# Designing an antibody Fv against TadA

The target is tRNA adenosine(34) deaminase TadA from Bacillota.

Target sequence: MRFLRRAQLKKVMRGPKGKKRPMAVACFPRRVVDRHYMRRALRLAYRAAEIGEVPIGAVLVRRGVVVAEGINHVERDHNGLAHAELLLLEEAGRQYGRRLTDMTLYVTLEPCVMCAGAILHARLGRLVYGADDPERGGCGSQFAIPQHTKNLHHVILRKGILEEEAKQLLQDFFQARRAQAKERNVDGGQKEHGIDDGK

Starting Fv, each chain numbered sequentially: VH: EVQLQQSGPELEKPGASVKISCMASGYTFTDDLVNWVKQSNGKSLEWIGNIFPGNGYTRYNQKFKDKATLTVDKSSSTAYMQLKSLTSEDSAVYYCARQGPDLADIPALEYWGQGTSVTVSS VL: DIVMTQSPATLSVTPGDRVSLSCRASQSSILINHWYQQKSHESPRLLIKYSSESAIPSRFSGSGSGSDFTLSINSVEPEDVGVYYCQNSTLSSYTFGSGTKLEIK

This is the structural model for those sequences.
């Protein structure tokens, strides 16, 4: 299993010993900041698609510093639980403790029920996502896990950030998968985190 | 040091097939995408496709989907591109290029082979 | 599909000049544009990652966003002669510009 916290993550995002926070980003309105980090998550999603993973990228930010980032690893690890969100929250928990209350998670696709639960359990401060997941979304589409009033922890939720770009990337990926399956020479991906062909 | 060594020039007849090799060294071959680029008339660059040697996953430019087939041999750290049904329009220089390794980096064609000239006589 | 239009097609300069090369995508891209340099009888080489990252040598710099990108050369050197290509990426294709030839007067 390969995590983005290797040497590459140290260059772009730094752990507690190496904070890097651009002054200009910290001074902008929230929507501008959210689009900035969502674009970074989208670049990661594009990289996931290039290696045959469902194009879902995630970025975890603390006080204007990217502290973790990741992609979907379901195909590489043969593990249906290896979602970008879950992998990041696990790593951040190990490094920063059980409560991630001062962090914002940016993810290109609406978290599923599993990841929505993990977000609550990690005590995440803010969740920002791009595209809705009408078939598997746990944050407003199929279920509204973070919005449940009886939750002990409540996450500030924002959606629709770079939504069209995130949606187009997923649609293009699954369209290419269906074309490969139609050619009969390829065992195409069967289950994906994001948008499924619905059948 | 990263190096991509391509096979030598090819002279072929129309209708034939050719297979170009790209032997990689100086990095972990299975970690990075190998891209193929066509250069026509010494200036026009066209992306053909890429392959991830770790799992064999391929992506093709739609224009080349029925022309090119990309494969790898992990044991020799070698990528291959086969061009079929050659015509004079396939006469070009073909490059392999390693796409950058870092997931946090933007994908770029960081290291290029020396190029393989393919000439299709009519 | 994205079309990358570069201008000018040819740029004739004197060493020491400050120059700018333009690249325009037919639509906005998720990914930032890259620049490649190709000298005569050589393979292309990556010159700038991102439209805005610093290059080596430092006299090269990139700027721009969305669909409009610029490569700047602070002080042209004779060794900079060659063709410069911009490149953009989507899931379906990496697209190269038509190239700008830089030559010495």
């Amino acid at each position: 299993m390969r995590f983005l916290r290797r040497a590459q993550l140290k260059k772009v995002m730094r752990g507690p010993k190496g904070k890097k926070r651009p002054m200009a980003v910290a001074c902008f309105p929230r929507r501008v900041v959210d689009r900035h980090y969502m674009r970074r998550a989208l670049r990661l999603a594009y990289r996931a698609a290039e290696i045959g993973e469902v194009p879902i990228g995630a970025v975890l930010v603390r006080r204007g510093v990217v502290v973790a980032e990741g992609i979907n690893h379901v195909e590489r690890d043969h593990n249906g639980l290896a979602h970008a969100e879950l992998l990041l929250l696990e790593e951040a928990g190990r490094q920063y403790g059980r409560r991630l209350t001062d962090m914002t998670l940016y993810v290109t696709l609406e978290p599923c029920v599993m990841c929505a639960g993990a977000i609550l359990h990690a005590r995440l401060g803010r969740l920002v996502y791009g595209a809705d997941d009408p078939e598997r979304g746990g944050c407003g589409s199929q279920f509204a896990i973070p919005q449940h009033t009886k939750n002990l922890h409540h996450v500030i939720l924002r959606k629709g950030i770079l939504e069209e770009e995130a949606k187009q990337l997923l649609q293009d990926f699954f369209q290419a998968r269906r074309a490969q399956a139609k050619e009969r020479n390829v065992d195409g991906g069967q289950k994906e985190h994001g948008i499924d062909d619905g059948k | 040091e990263v190096q991509l060594q391509q096979s030598g020039p090819e002279l072929e007849k129309p209708g034939a097939s050719v297979k170009i090799s790209c032997m990689a060294s100086g990095y972990t071959f299975t970690d990075d995408l190998v891209n193929w680029v066509k250069q026509s008339n010494g200036k026009s660059l066209e992306w053909i496709g890429n392959i991830f040697p770790g799992n064999g996953y391929t992506r093709y430019n739609q224009k080349f989907k029925d022309k090119a087939t990309l494969t790898v041999d992990k044991s020799s750290s070698t990528a291959y591109m086969q061009l079929k049904s050659l015509t004079s329009e396939d006469s070009a220089v073909y490059y392999c290029a390693r796409q950058g390794p870092d997931l946090a980096d933007i994908p770029a064609l960081e290291y290029w082979g020396q190029g393989t000239s393919v000439t299709v006589s009519s | 599909d994205i079309v990358m239009t570069q201008s000018p097609a040819t740029l004739s300069v004197t060493p020491g000049d400050r120059v700018s090369l333009s690249c325009r995508a037919s639509q906005s891209s998720i990914l930032i544009n890259h620049w490649y340099q190709q000298k005569s009888h050589e393979s292309p080489r990556l010159l700038i990652k991102y439209s805005s990252e610093s290059a080596i040598p430092s006299r090269f710099s990139g700027s721009g966003s969305g669909s409009d990108f610029t490569l700047s050369i602070n002080s042209v050197e004779p060794e900079d002669v060659g063709v410069y290509y911009c490149q953009n990426s989507t899931l379906s294709s990496y697209t190269f510009g038509s190239g700008t030839k830089l030559e010495i007067k």

All structures and binding effects here are computed, not measured, and may be mistaken.

## The heavy-chain loops and CDR-L1

What happens when CDR-H2 takes VH F52M and R59H together?

Result: Predicted affinity decreases sharply. In the starting design, VH Phe52 rests against the target's Ile51, and VH Arg59 forms a salt bridge with its Glu50. The mutant has no reliable pose, and the two mutations cannot be judged separately.

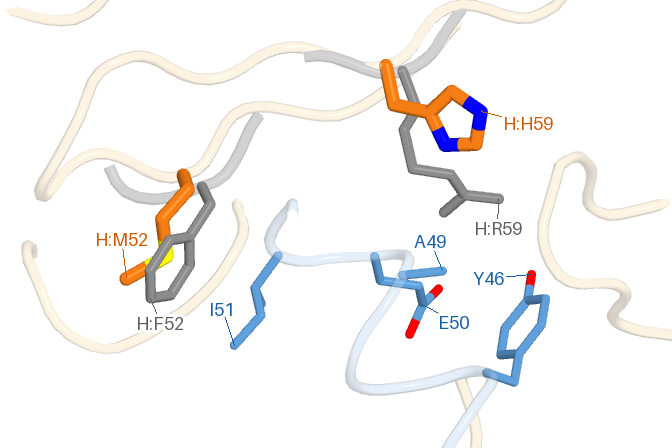
VH F52M and R59H overlaid on the earlier pose near Glu50 and Ile51, with old side chains gray, new ones orange and target residues blue. These views use one predicted model apiece and draw its polar contacts as dashes; the text counts only contacts that most of the models share.

How does the pair VH I106P (CDR-H3) and VL I32Y (CDR-L1) fare?

Result: Computed binding goes up, making this the parent sequence. VL Ile32 only grazes the target's Arg43, whereas tyrosine lies against it, as aromatic rings often do with arginine. Neither residue at VH 106 makes steady contact. The binder also shifts, drawing VL Leu91 off the target's Asp172 and Phe173, so neither mutation can claim the gain alone.

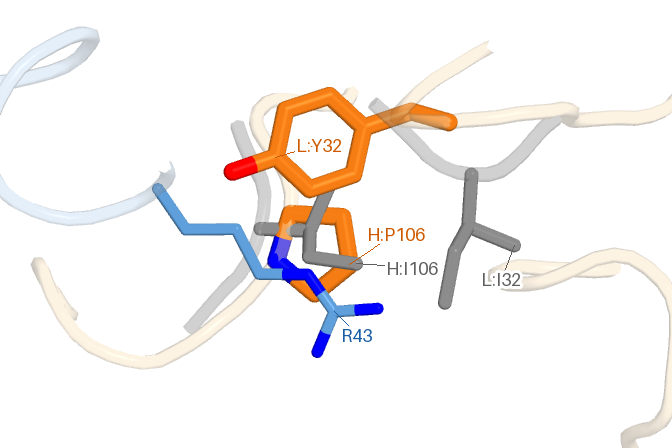
VL I32Y and VH I106P, with target Arg43.

What does removing a hydroxyl through VH Y57F do?

Result: Predicted affinity holds level, and the parent sequence stays. Both rings cover the target's Glu50, Ile51 and Gly52, suggesting that the hydroxyl adds little.

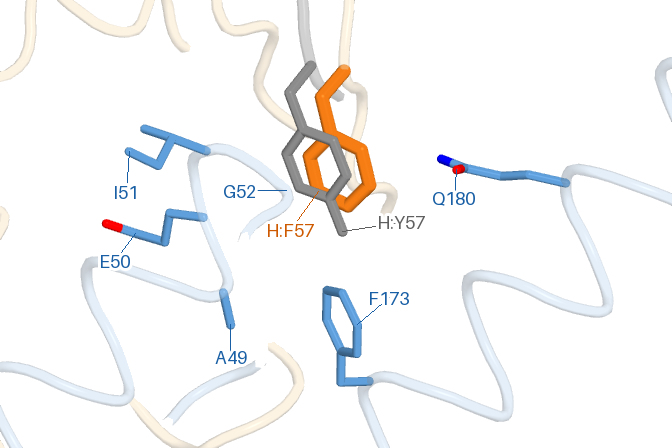
VH Y57F beside target Glu50, Ile51 and Gly52.

## The light-chain loops

What follows from shortening a CDR-L1 side chain with VL L31A?

Result: The design is about as likely to bind, by the model, and is not kept. Leucine only brushes the target's Leu42 and Tyr46. Alanine, in a shifted pose, has no steady contact, but there was apparently little to lose.

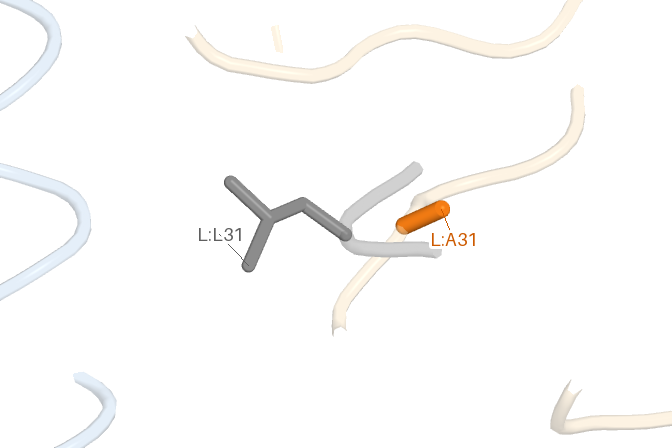
VL L31A, the old binder overlaid on the new pose, with no target residue close enough to draw.

How does a positive charge in CDR-L3, VL L91K, compare?

Result: Computed binding hardly moves, so leucine remains. It contacts the target's Tyr46, Gln168 and Leu169, while lysine keeps only Tyr46 as the pose changes. The contacts do not explain why this costs so little.

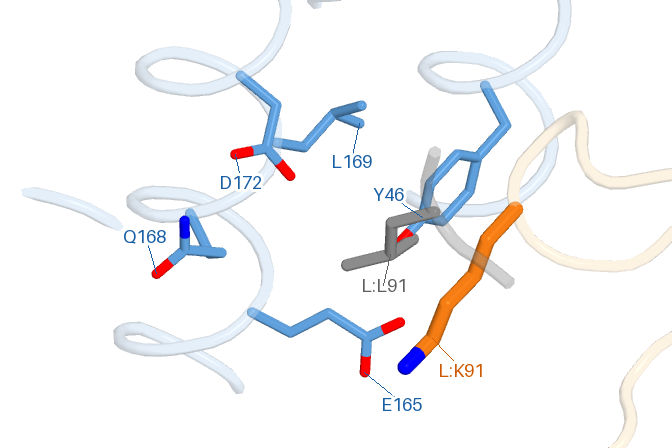
VL L91K among target Tyr46, Gln168, Leu169 and Asp172.

What about an aromatic ring in CDR-L1, VL L31Y?

Result: This mutation is predicted to improve binding and joins the parent sequence. Where leucine barely reaches, tyrosine packs against the target's Tyr46 and hydrogen-bonds to Asp172, linking two helical segments. That link plausibly drives the gain, though the whole binder resettles. VH Ala104 meets target Arg40 and VH Pro107 meets Glu50, while VL Tyr32 leaves Arg43 and VH Asp102 comes near the like-charged Glu69.

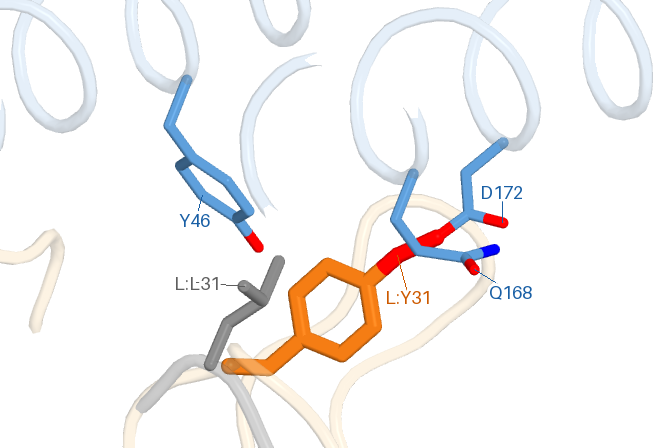
VL L31Y with target Tyr46, Gln168 and Asp172, the old binder overlaid on the new pose.

## CDR-H3 and CDR-L3

What does an acidic residue in CDR-H3, VH P106D, bring?

Result: The design is inferior by the score and is dropped. Proline skims the target's Arg43 and Arg47, and aspartate forms a salt bridge with Arg43. However, the pose moves: VL Tyr31 and Tyr32 reach Arg43, but VH Ala104 loses Arg40 and VH Pro107 loses Arg47. The new charge pair may not repay the disturbance to the loop.

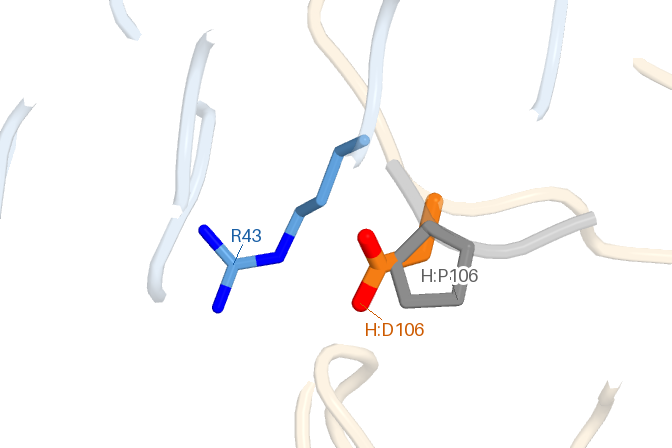
VH P106D beside target Arg43.

How does the same loop respond to VH G100Y?

Result: Computed binding goes down steeply, so glycine stays. Its backbone hydrogen-bonds to the target's Arg47, which tyrosine only grazes. The binder shifts, making some new contacts but breaking the bond from VL Tyr31 to target Asp172. The loop probably needs glycine's small size or backbone freedom here.

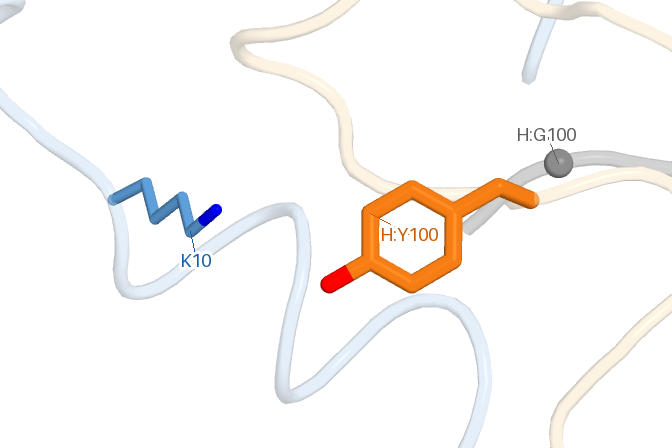
VH G100Y with target Lys10.

What comes of placing a proline in CDR-L3, VL T90P?

Result: Predicted affinity increases, and the mutation is carried forward. Threonine's backbone hydrogen bond to the target's Tyr46 gives way to a faint contact, and VH Leu33 and Pro107 lose Ile51 and Glu50, respectively. In exchange, VH Ala104 gains a backbone hydrogen bond to target Arg43, VH Pro106 packs against that arginine, and VL Ile30 reaches Leu169. The benefit seems indirect, perhaps from a stiffer loop seating its neighbours better.

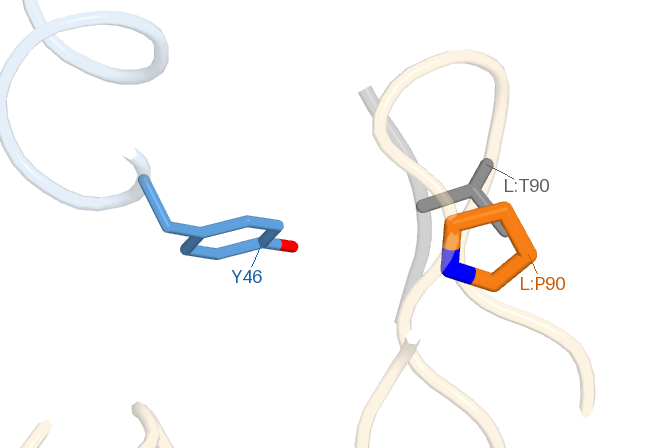
VL T90P beside target Tyr46.

What if CDR-H3 trades rigidity for flexibility through VH P107G?

Result: The design ties with the parent sequence by the score and is set aside. Glycine gives up most of proline's contact with the target's Tyr46, but VH Pro106 takes it up. That may compensate, although VH Asp102 loses a backbone bond to target Arg47 and VH Ala104 leaves Arg40.

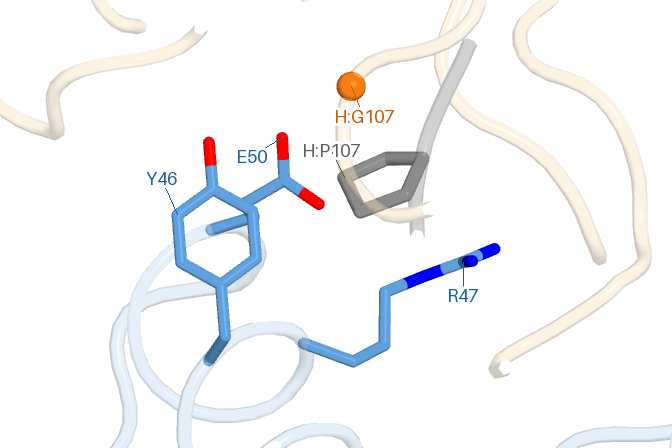
VH P107G near target Tyr46, Arg47 and Glu50.

## Across the light chain

How does VL S51A in CDR-L2 affect the complex?

Result: Predicted affinity is essentially unchanged, and serine is retained. Neither residue makes lasting contact with the target.

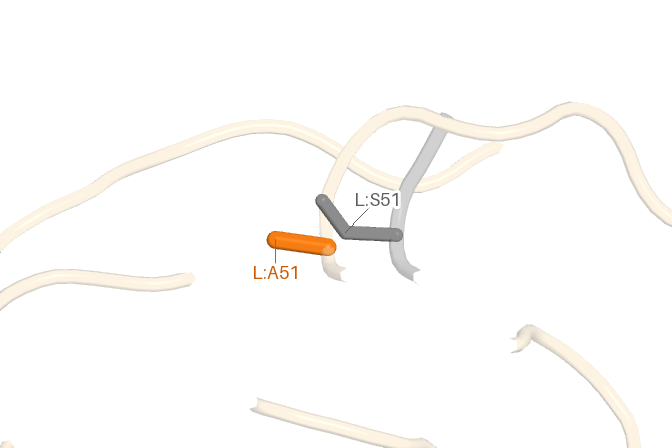
VL S51A, with no target residue near enough to draw.

What does a negative charge in CDR-L1, VL Y31E, do?

Result: The design is far less likely to bind, by the model, and is discarded. Tyrosine now lies against the target's Tyr46, Leu169 and Asp172, and hydrogen-bonds to the last. Glutamate has no ring and would be expected to repel Asp172. In the shifted pose it merely brushes target Arg39 and Arg43, while VH Ala104 and Pro106 lose their hold on Arg43.

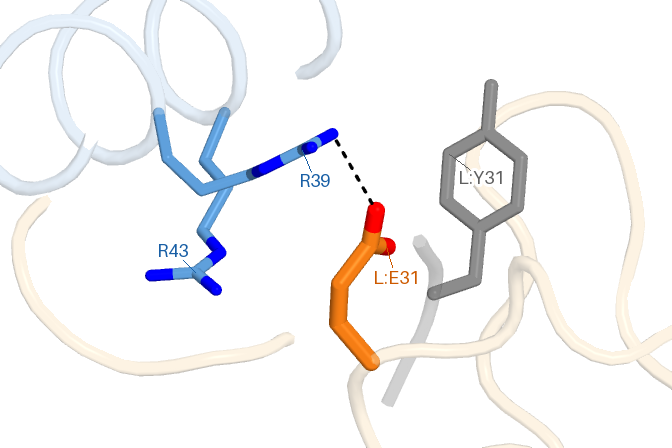
VL Y31E with target Arg39 and Arg43, the old binder overlaid on the new pose.

How does a larger ring in CDR-L3, VL Y94W, perform?

Result: Computed binding stays about level, leaving the parent sequence in place. Tyrosine hydrogen-bonds to the target's Glu50 and tryptophan to its Tyr46, apparently an even trade.

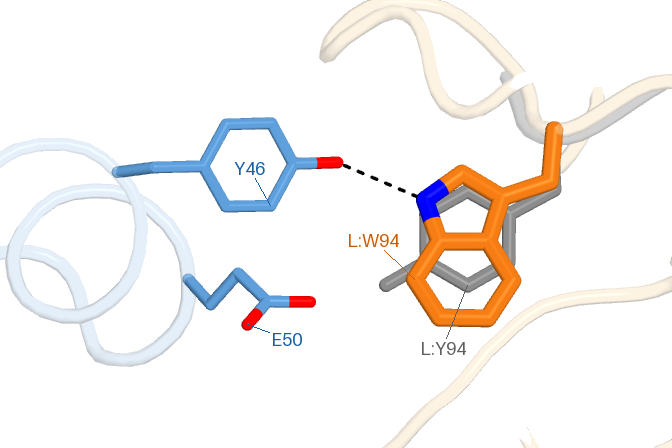
VL Y94W with target Tyr46 and Glu50.

What do two conservative mutations, VL S52T and L91I, amount to?

Result: The pair is predicted to leave binding much as it is, and is not adopted. VL 52, in CDR-L2, has no steady contact either way. At VL 91, isoleucine keeps leucine's contacts with the target's Tyr46, Ala49, Leu169 and Asp172, but misses Phe173.

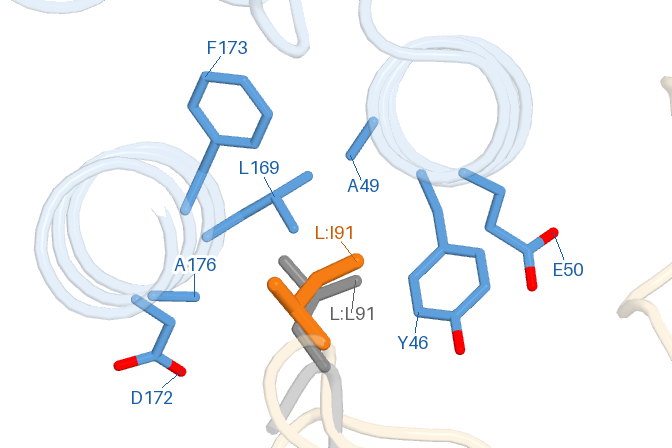
VL L91I among target Tyr46, Ala49, Leu169, Asp172 and Phe173.

## CDR-H2, CDR-H3 and CDR-L1

What is the effect of combining VH F52Y and Q99P?

Result: The design is neither superior nor inferior by the score, so the parent sequence stands. Tyrosine preserves phenylalanine's packing against the target's Ile51. In CDR-H3, proline forfeits glutamine's hydrogen bond to target Glu50 and just grazes Arg47. That bond may be dispensable, though the pairing could hide opposing effects.

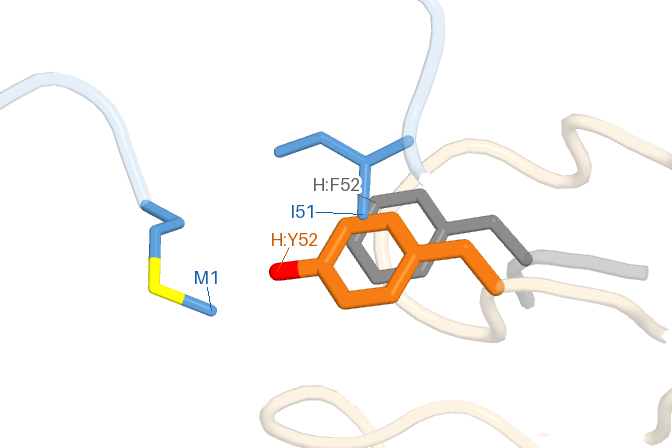
VH F52Y with target Met1 and Ile51.

How does a branched aliphatic side chain, VH F52I, compare?

Result: This mutation is predicted to impair binding and is rejected. Isoleucine still contacts the target's Ile51, but VH Asn55 loses its hydrogen bond to the Ile51 backbone, and VH Tyr57 comes off Glu50. A ring at VH 52 seems to help position these CDR-H2 neighbours.

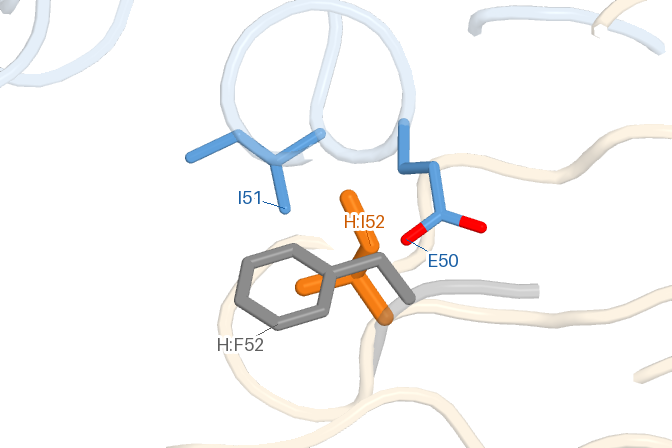
VH F52I beside target Glu50 and Ile51.

What happens with a small, neutral polar residue in CDR-L1, VL Y31N?

Result: Predicted affinity decreases greatly, and tyrosine stays. Asparagine keeps the target's Tyr46 but loses Leu169 and the bond to Asp172. Nearby, VL Ile30 leaves target Gln168 and VL Tyr32 leaves Tyr46. Since an uncharged residue also fares badly, tyrosine's reach and ring probably matter beyond simply avoiding repulsion.

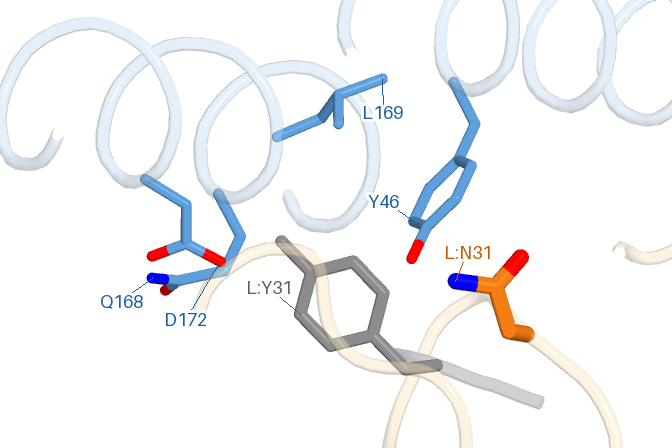
VL Y31N near target Tyr46, Gln168, Leu169 and Asp172.

## The whole interface

The best design carries VH I106P and VL L31Y, I32Y and T90P. It is far superior to the start by the score, and its interface is predicted with confidence.

Final sequence: VH: EVQLQQSGPELEKPGASVKISCMASGYTFTDDLVNWVKQSNGKSLEWIGNIFPGNGYTRYNQKFKDKATLTVDKSSSTAYMQLKSLTSEDSAVYYCARQGPDLADPPALEYWGQGTSVTVSS VL: DIVMTQSPATLSVTPGDRVSLSCRASQSSIYYNHWYQQKSHESPRLLIKYSSESAIPSRFSGSGSGSDFTLSINSVEPEDVGVYYCQNSPLSSYTFGSGTKLEIK

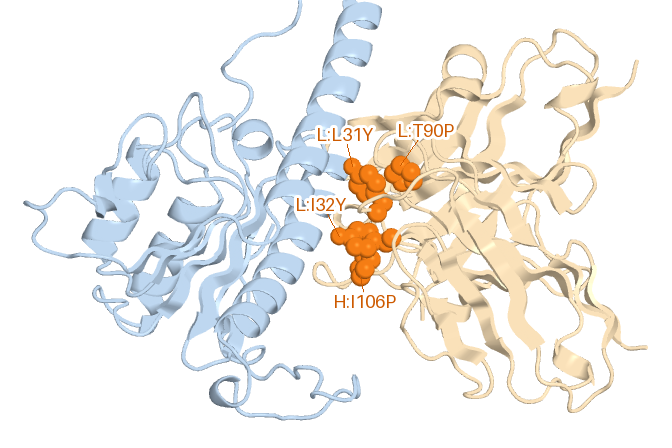
The final complex, with the target pale blue, the binder pale orange and mutated side chains as orange spheres.

The predictions favor a binder that covers the target's helix from Arg40 to Ile51 and reaches across to Leu169 and Asp172. The clearest preference is for tyrosine at VL 31, spanning Tyr46 and Asp172. Around target Glu50 and Ile51, they favor aromatic rings at VH 52 and 57. VH Arg59 supplies a salt bridge there, though it is never tested alone.

Along target Arg43 and Arg47, the favored CDR-H3 binds largely through its backbone and keeps glycine at VH 100. VH Pro106 and VL Tyr32, favored as a pair, both pack against Arg43. Proline is preferred at VL 90, while VL 51, 91 and 94 and VH 107 tolerate the substitutions tried.

The predictions argue against glutamate or asparagine at VL 31, a bulky ring at VH 100, isoleucine at VH 52, the combination of VH F52M and R59H, and aspartate at VH 106, even with its salt bridge.